# Nanobody substitutions against 5-formyltetrahydrofolate cyclo-ligase

The target was 5-formyltetrahydrofolate cyclo-ligase, an enzyme of folate metabolism, from Flavobacteriaceae. The site was a mostly helical surface, with adjoining loops, that mixed charged, polar and hydrophobic side chains.

Target sequence: MTKKELRTLYKQKRNALSAEERDLLSQQIAERLLLFPNSLWEYHTYHIFLPIERLAEINTNYILNILRDKNKQIVVPKMDSNTRTLSSILLTKDTQLINNAWGIPEPKQGVIITPETIDVVFVPLLAYDKYGNRIGYGGGYYDRFLSECRGETLKIGLSYFPPENNFYALRNATDVFLDYTITPSANYTLTKRKY

Starting nanobody, numbered sequentially along the chain: EVQLVESGGGLVQPGGSLRLSCAASGFTIKYHLMSWVRQAPGKGLEWIGRIDLSGSTGYNPSLESLVTISRDNSKNTLYLQMNSLRAEDTATYYCARVNITYSDGKLYFPLDVWGQGTTVTVSS

Structure prediction before any mutation:
Amino acid sequence: MTKKELRTLYKQKRNALSAEERDLLSQQIAERLLLFPNSLWEYHTYHIFLPIERLAEINTNYILNILRDKNKQIVVPKMDSNTRTLSSILLTKDTQLINNAWGIPEPKQGVIITPETIDVVFVPLLAYDKYGNRIGYGGGYYDRFLSECRGETLKIGLSYFPPENNFYALRNATDVFLDYTITPSANYTLTKRKY
Amino acid sequence: EVQLVESGGGLVQPGGSLRLSCAASGFTIKYHLMSWVRQAPGKGLEWIGRIDLSGSTGYNPSLESLVTISRDNSKNTLYLQMNSLRAEDTATYYCARVNITYSDGKLYFPLDVWGQGTTVTVSS
């Protein structure tokens, strides 16, 4: 399957879930994140996307609540469509969220956080494979952002669905691997391979 | 160690009310979907209801008017309030943690952690 065909398929799979089902699955994903080894929770700075309702995305507010309860530094993306880049903005109790022109919630303003200081990134995706390759929405925003993070920055995908077998034919040399994914059914450790 | 312990069962007269408690240890109840289930003597398991992370509840339609599920996150405790009890409500009552799975286009709601149960007897 092509990237375009996979994007279409997984958008259809998301939309086949009711809003209630997506919310329950999002809650289960947050529960499964708590099953990770305690070492996950010893990091300081966590980057997390805000959910886009029109795209039937995972409701990450359940994970945000965990991060707040654990007093973690939370960073959220702000999109620049001209450069196709993401800025990392500190999320505080005073942060005002607005929807941008694409209906994506983002901070109106705030302190910019250098990507090199981020310990964990929760990565949005449509599909992924057992080796840590992922299919996003096609803008390349997260590949560029992740390339600016440290090599040891932990990259955790969130998905309703299990991994595909292999995307290696679709991979670009500059694509950044995921380390793990969290689904309602399981936490996956992804076996990174070079082609 | 993950554990659930039910309490508050006992003998109650028909028409009475009872509040069951379920104390959780080894995990934080506010981050989990939780359920109550019962088993009458010689019968199968009957689902009572659930409470999700947002505090929203869903009930078995046949029991909805008789029961209320709540929790106290500060005490890490789940509750089942039962009213207007009848002899047929005599059962062992269990709390359980739900572990939602998604397979073949469907959601499943298996229960992965169970308590030992508390017995309610409705008798005059």

All three of the nanobody's binding loops met the target. CDR1 lay against the target's Glu31, Leu34, Ile66 and Asp69, CDR2 against Gln27 and Tyr62, and CDR3 across the patch around Leu24, Leu25 and Gln28. Each design was compared with the baseline, the best sequence up to that point. Every structure and every gain, loss or tie here was computed, not measured.

## Asn99→Val

Asn99→Val in CDR3 reduced predicted binding. The asparagine had hydrogen-bonded to the target's Gln28 and Arg32, which a valine side chain cannot do. That loss was a plausible cause, though the variant's placement was uncertain.

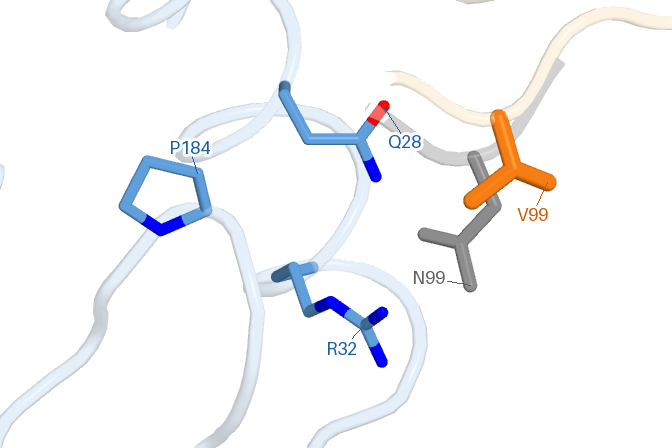
Asn99→Val with target Gln28, Arg32 and Pro184, showing the old side chain in gray, the new in orange and the target's residues in blue. These views use one predicted model apiece and draw its polar contacts as dashes; the discussion ignores those that don't recur across predictions.

## Gly58→Lys

Predicted affinity rose with Gly58→Lys in CDR2. Glycine had made no lasting contact, whereas the long, positive lysine reached the target's Glu20. This salt bridge probably supplied the gain, and Lys58 joined the baseline.

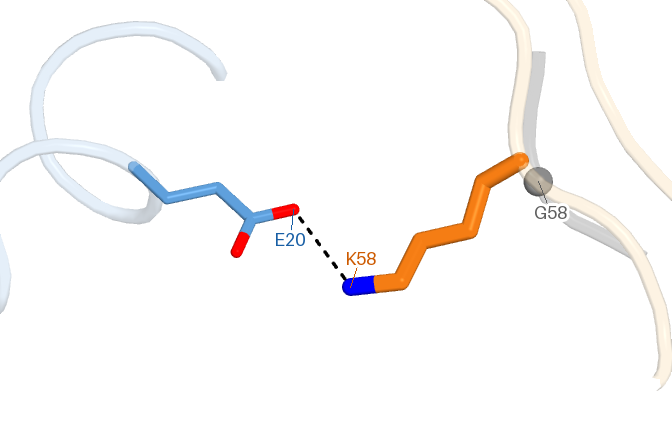
Gly58→Lys with target Glu20.

## Leu33→Trp

With Leu33→Trp in CDR1, predicted affinity fell sharply. Leucine had rested against the target's Gln27 and made a backbone hydrogen bond to Glu31. The variant could not be placed reliably, but tryptophan may have been too bulky here.

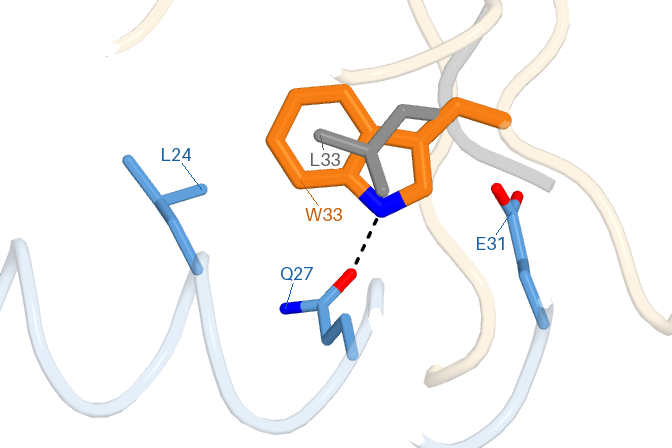
Leu33→Trp with target Leu24, Gln27 and Glu31.

## Tyr102→Leu

Tyr102→Leu in CDR3 greatly improved predicted binding. Tyrosine had lain against the target's Leu17, Leu25 and Phe161. Leucine kept Leu25 and Phe161, traded Leu17 for Tyr160, and added a backbone hydrogen bond to Ser185. The smaller hydrophobic side chain seemingly let CDR3 settle better against the target's loops, and it was carried forward.

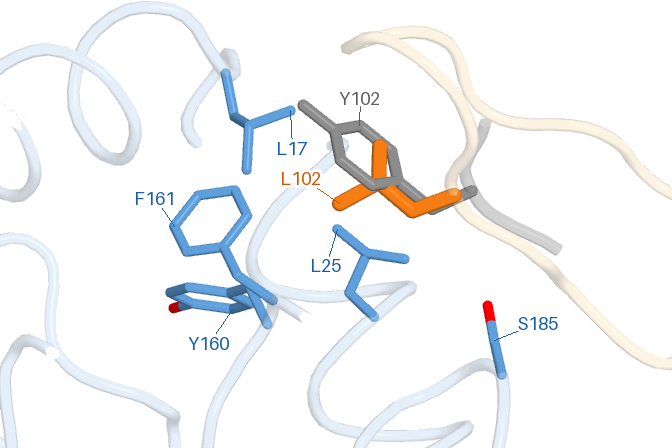
Tyr102→Leu with target Leu17, Leu25, Tyr160, Phe161 and Ser185.

## Leu33→Asn

Predicted binding was essentially unchanged by Leu33→Asn in CDR1. Asparagine preserved the backbone bond to the target's Glu31 and added side-chain hydrogen bonds to Gln27 and Glu31. These may only have repaid the cost of pulling an amide out of water. The baseline kept leucine.

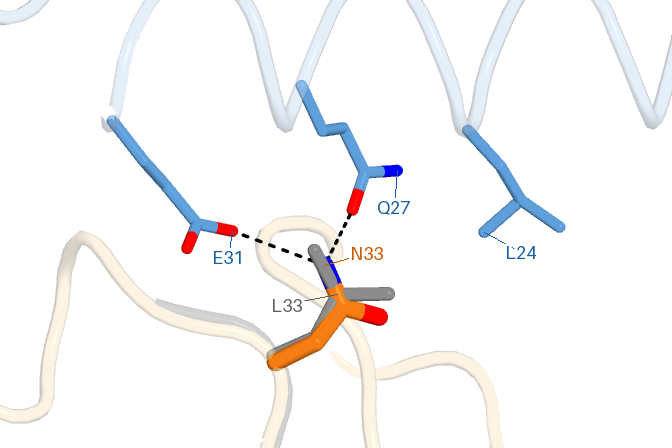
Leu33→Asn with target Leu24, Gln27 and Glu31.

## Leu33→Phe and Asn99→Leu

Pairing Leu33→Phe in CDR1 with Asn99→Leu in CDR3 gave much lower predicted affinity. Phe33 kept the backbone bond and pressed against the target's Leu24, Gln27 and Gln28, but Leu99 only grazed Gln28 and Arg32, where asparagine had hydrogen-bonded. The binder's Leu53 and Ile100 also lost their packing against target Tyr62 and Leu24, respectively. Crowding, lost hydrogen bonds or both could have been responsible.

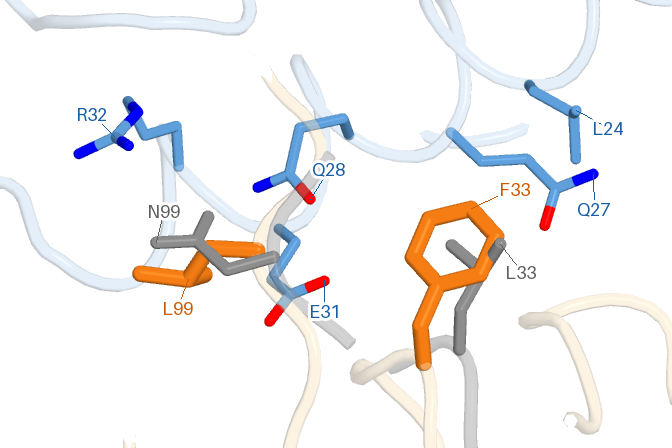
Leu33→Phe and Asn99→Leu with target Leu24, Gln27, Gln28, Glu31 and Arg32.

## Ile100→Leu

Ile100→Leu in CDR3 lowered predicted affinity. Like isoleucine, leucine packed against the target's Leu24 and Gln28 and made a backbone bond to Gln28, and it also reached Leu25. However, the binder's neighbouring Asn99 lost its hydrogen bond to Gln28. Moving the side chain's branch point may have shifted the loop.

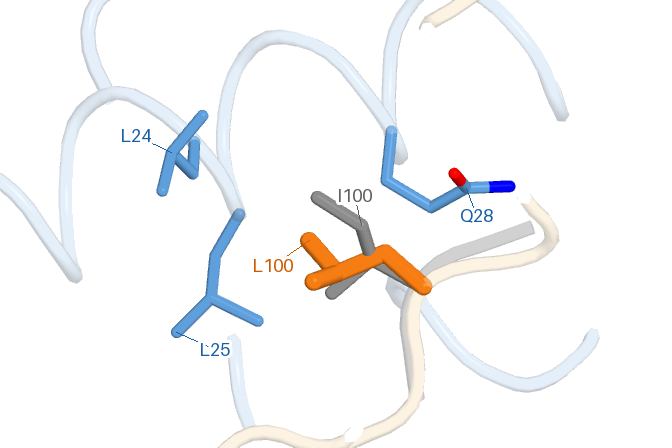
Ile100→Leu with target Leu24, Leu25 and Gln28.

## Asp52→Lys

After Asp52→Lys in CDR2, predicted binding was greatly reduced. Aspartate had hydrogen-bonded to the target's Gln27 while sitting near the like-charged Asp23. Lysine formed salt bridges with Glu20 and Asp23 and lay along Leu24 and Gln27, but lost the hydrogen bond. A short side chain bonded to Gln27 apparently mattered more than matching the nearby charge.

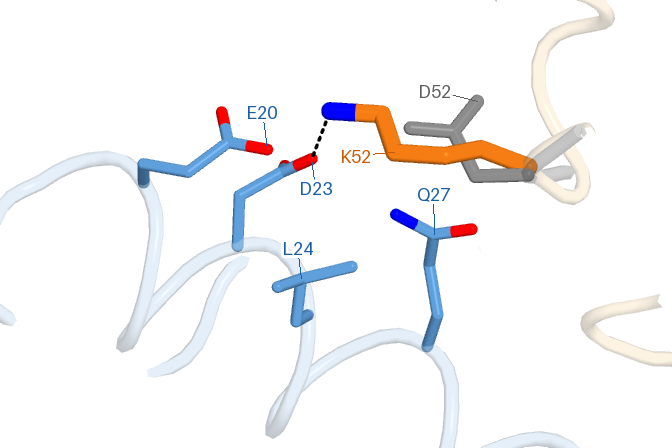
Asp52→Lys with target Glu20, Asp23, Leu24 and Gln27.

## Leu53→Asn

Predicted affinity fell steeply with Leu53→Asn in CDR2. Leucine had nestled among the target's Gln27, Glu31 and Tyr62, with a backbone bond to Gln27. No dependable structure emerged for the variant, but polar asparagine probably could not replace that packing.

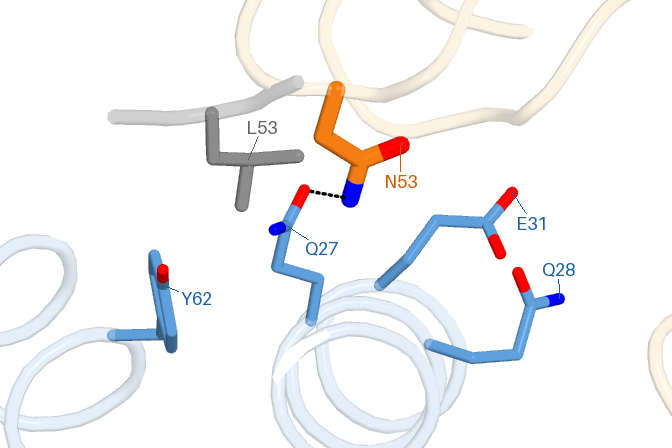
Leu53→Asn with target Gln27, Glu31 and Tyr62.

## Leu102→Trp

Leu102→Trp in CDR3 left predicted affinity far lower. Tryptophan met the target's Leu17, Glu21 and Leu25 but gave up Tyr160, Phe161 and the backbone bond to Ser185. As with tyrosine, a large ring seemed unable to sit where leucine did.

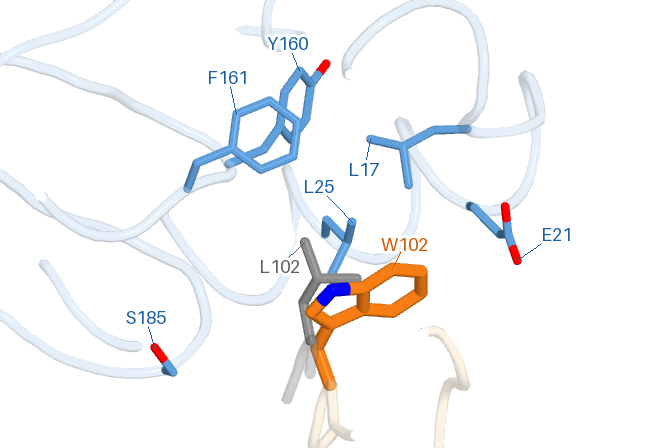
Leu102→Trp with target Leu17, Glu21, Leu25, Tyr160, Phe161 and Ser185.

## Ile100→His

A large fall in predicted affinity followed Ile100→His in CDR3. Histidine retained isoleucine's contacts and added a hydrogen bond to the backbone of target Leu24, while the binder's Ser54 gained packing against Tyr62. Yet the binder's His32 and Asn99 lost their bonds to target Glu31 and Arg32, respectively, and its Leu102 left Tyr160. Accommodating the ring appeared to disturb the wider interface.

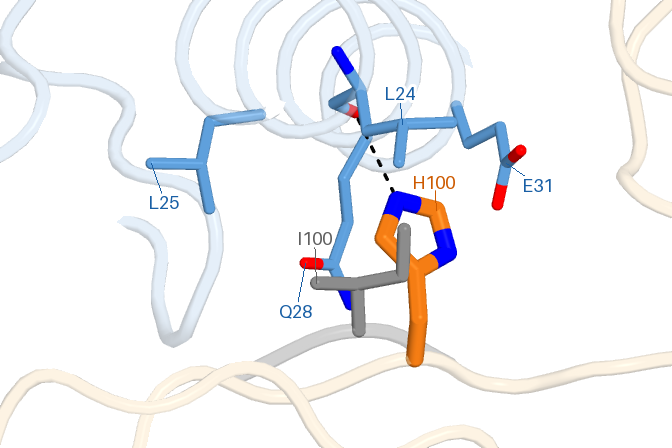
Ile100→His with target Leu24, Leu25, Gln28 and Glu31.

## Arg50→Glu and Ser54→Arg

Together, Arg50→Glu and Ser54→Arg in CDR2 strongly reduced predicted binding. Arg50 had only brushed the target's Glu20 and Leu24, and Ser54 its Gln27 and Tyr62. Glu50 might have been repelled by Glu20, or Arg54 crowded, but these faint contacts and an uncertain variant structure left the cause open.

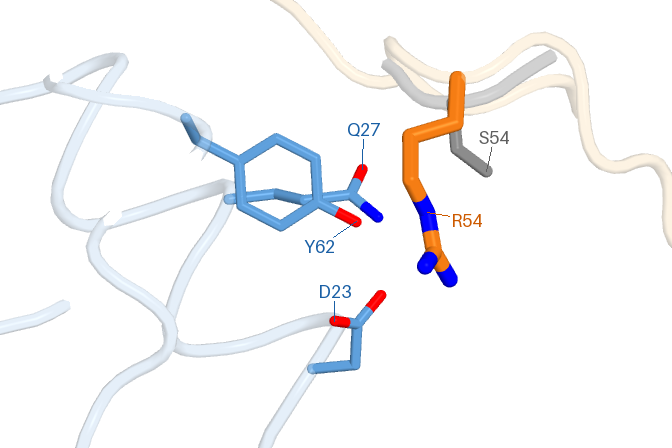
Ser54→Arg, laid onto the earlier design's pose, with target Asp23, Gln27 and Tyr62.

## Leu102→Ser

Predicted affinity was much lower with Leu102→Ser in CDR3. The new arrangement was unresolved, but small, polar serine was unlikely to cover the target's Leu25, Tyr160 and Phe161 as leucine had. Being smaller than tyrosine was evidently not enough.

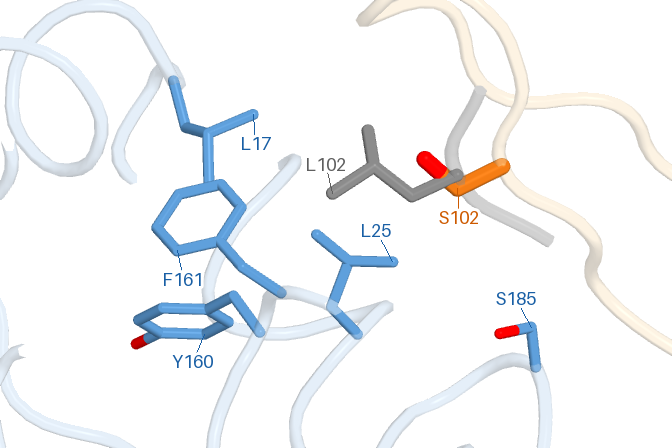
Leu102→Ser with target Leu25, Tyr160, Phe161 and Ser185.

## Leu53→Tyr

Leu53→Tyr in CDR2 sharply reduced predicted binding. The variant could not be positioned with confidence. Taken with the asparagine result, this suggested that the space by the target's Gln27, Glu31 and Tyr62 suited a medium-sized, nonpolar side chain.

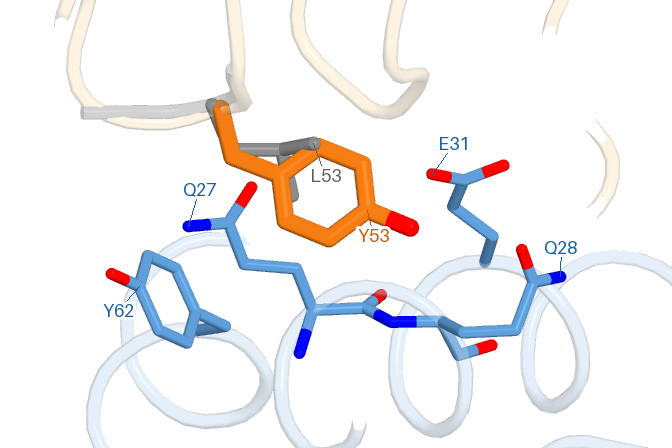
Leu53→Tyr, laid onto the earlier design's pose, with target Gln27, Glu31 and Tyr62.

## His32→Phe and Pro110→Tyr

With His32→Phe in CDR1 and Pro110→Tyr in CDR3, predicted affinity was higher. Phenylalanine gave up histidine's hydrogen bond to the target's Glu31 but still packed there, and extended onto Leu34 and Leu35. Tyr110 only skimmed target Arg32, where proline had made no stable contact. Meanwhile, the binder's Leu102 gained target Leu17, and its Asn99 lost the bond to Arg32.

The added hydrophobic packing was a plausible explanation, though neither substitution was tested alone. Both entered the baseline.

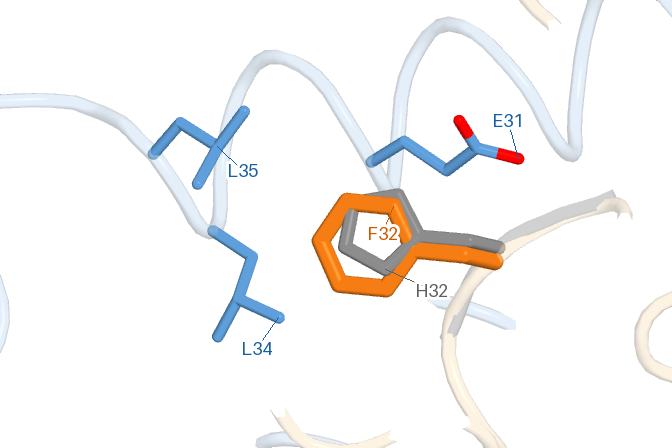
His32→Phe with target Glu31, Leu34 and Leu35.

## Tyr31→His and Leu107→Ile

Predicted binding was reduced by Tyr31→His in CDR1 combined with Leu107→Ile in CDR3. Histidine retained tyrosine's contacts with the target's Leu34, Ile66 and Asp69, including the Asp69 hydrogen bond. Ile107 kept target Glu21 and Leu25 but lost Leu24, and the binder's Leu102 lost Leu17. Thinner packing may have explained the drop, which could not be assigned to either substitution.

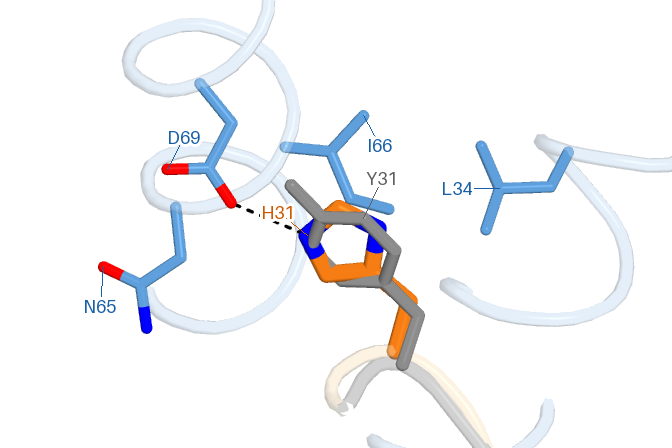
Tyr31→His with target Leu34, Asn65, Ile66 and Asp69.

## Ile100→Leu alongside Phe32 and Tyr110

On the updated baseline, Ile100→Leu in CDR3 again lowered predicted affinity. Leucine once more kept isoleucine's contacts and added the target's Leu25. This time no other contact was lost, so the contacts did not explain the result, and the earlier broken Asn99 bond was probably not the whole story.

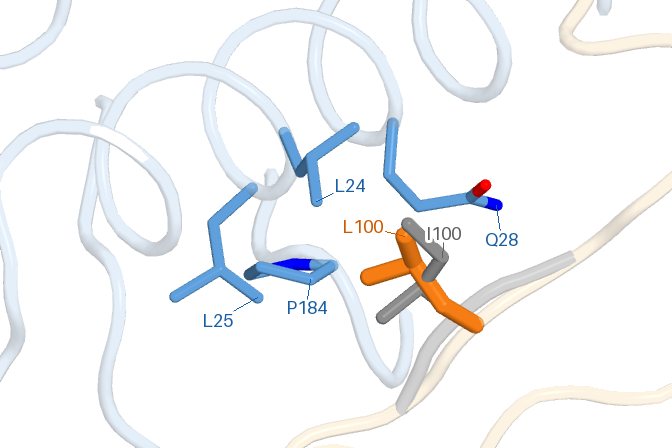
Ile100→Leu with target Leu24, Leu25, Gln28 and Pro184.

## What this target wants from a binder

The best design carried His32→Phe, Gly58→Lys, Tyr102→Leu and Pro110→Tyr. Its predicted binding was greatly improved over the start, and its interface was confidently modelled.

Its sequence: EVQLVESGGGLVQPGGSLRLSCAASGFTIKYFLMSWVRQAPGKGLEWIGRIDLSGSTKYNPSLESLVTISRDNSKNTLYLQMNSLRAEDTATYYCARVNITLSDGKLYFYLDVWGQGTTVTVSS

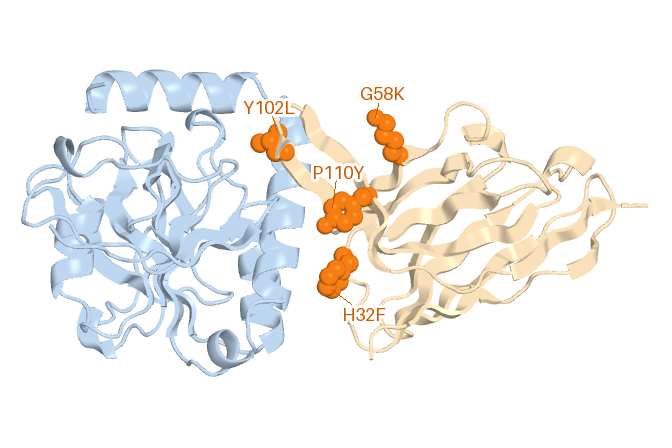
The whole final complex, with the target pale blue, the binder pale orange and side chains that differ from the start as orange spheres.

In CDR3, the predictions favored aliphatic side chains of particular shapes. Leu102 covered the target's Leu17, Leu25, Tyr160 and Phe161 and made a backbone bond to Ser185. Ile100 sat against target Leu24 and Gln28, and Leu107 against Glu21, Leu24 and Leu25. Beside them, polar Asn99 bonded to Gln28.

In CDR1, the favored design placed aromatic Tyr31 and Phe32 around the target's Leu34, with Lys30 and Tyr31 engaging Asp69. Position 33, which bonded through the backbone, accepted leucine or asparagine. In CDR2, the predictions favored Asp52 and Leu53 against target Gln27. They also favored Lys58, although its salt bridge was not among the final model's main contacts.

The predictions argued against large rings at binder positions 33, 53 and 102, small polar residues at 53 and 102, hydrophobic replacements for Asn99, leucine or histidine at 100, and lysine at 52. Extra contacts alone were a poor guide, since several designs gained packing, hydrogen bonds or salt bridges while their predicted affinity fell.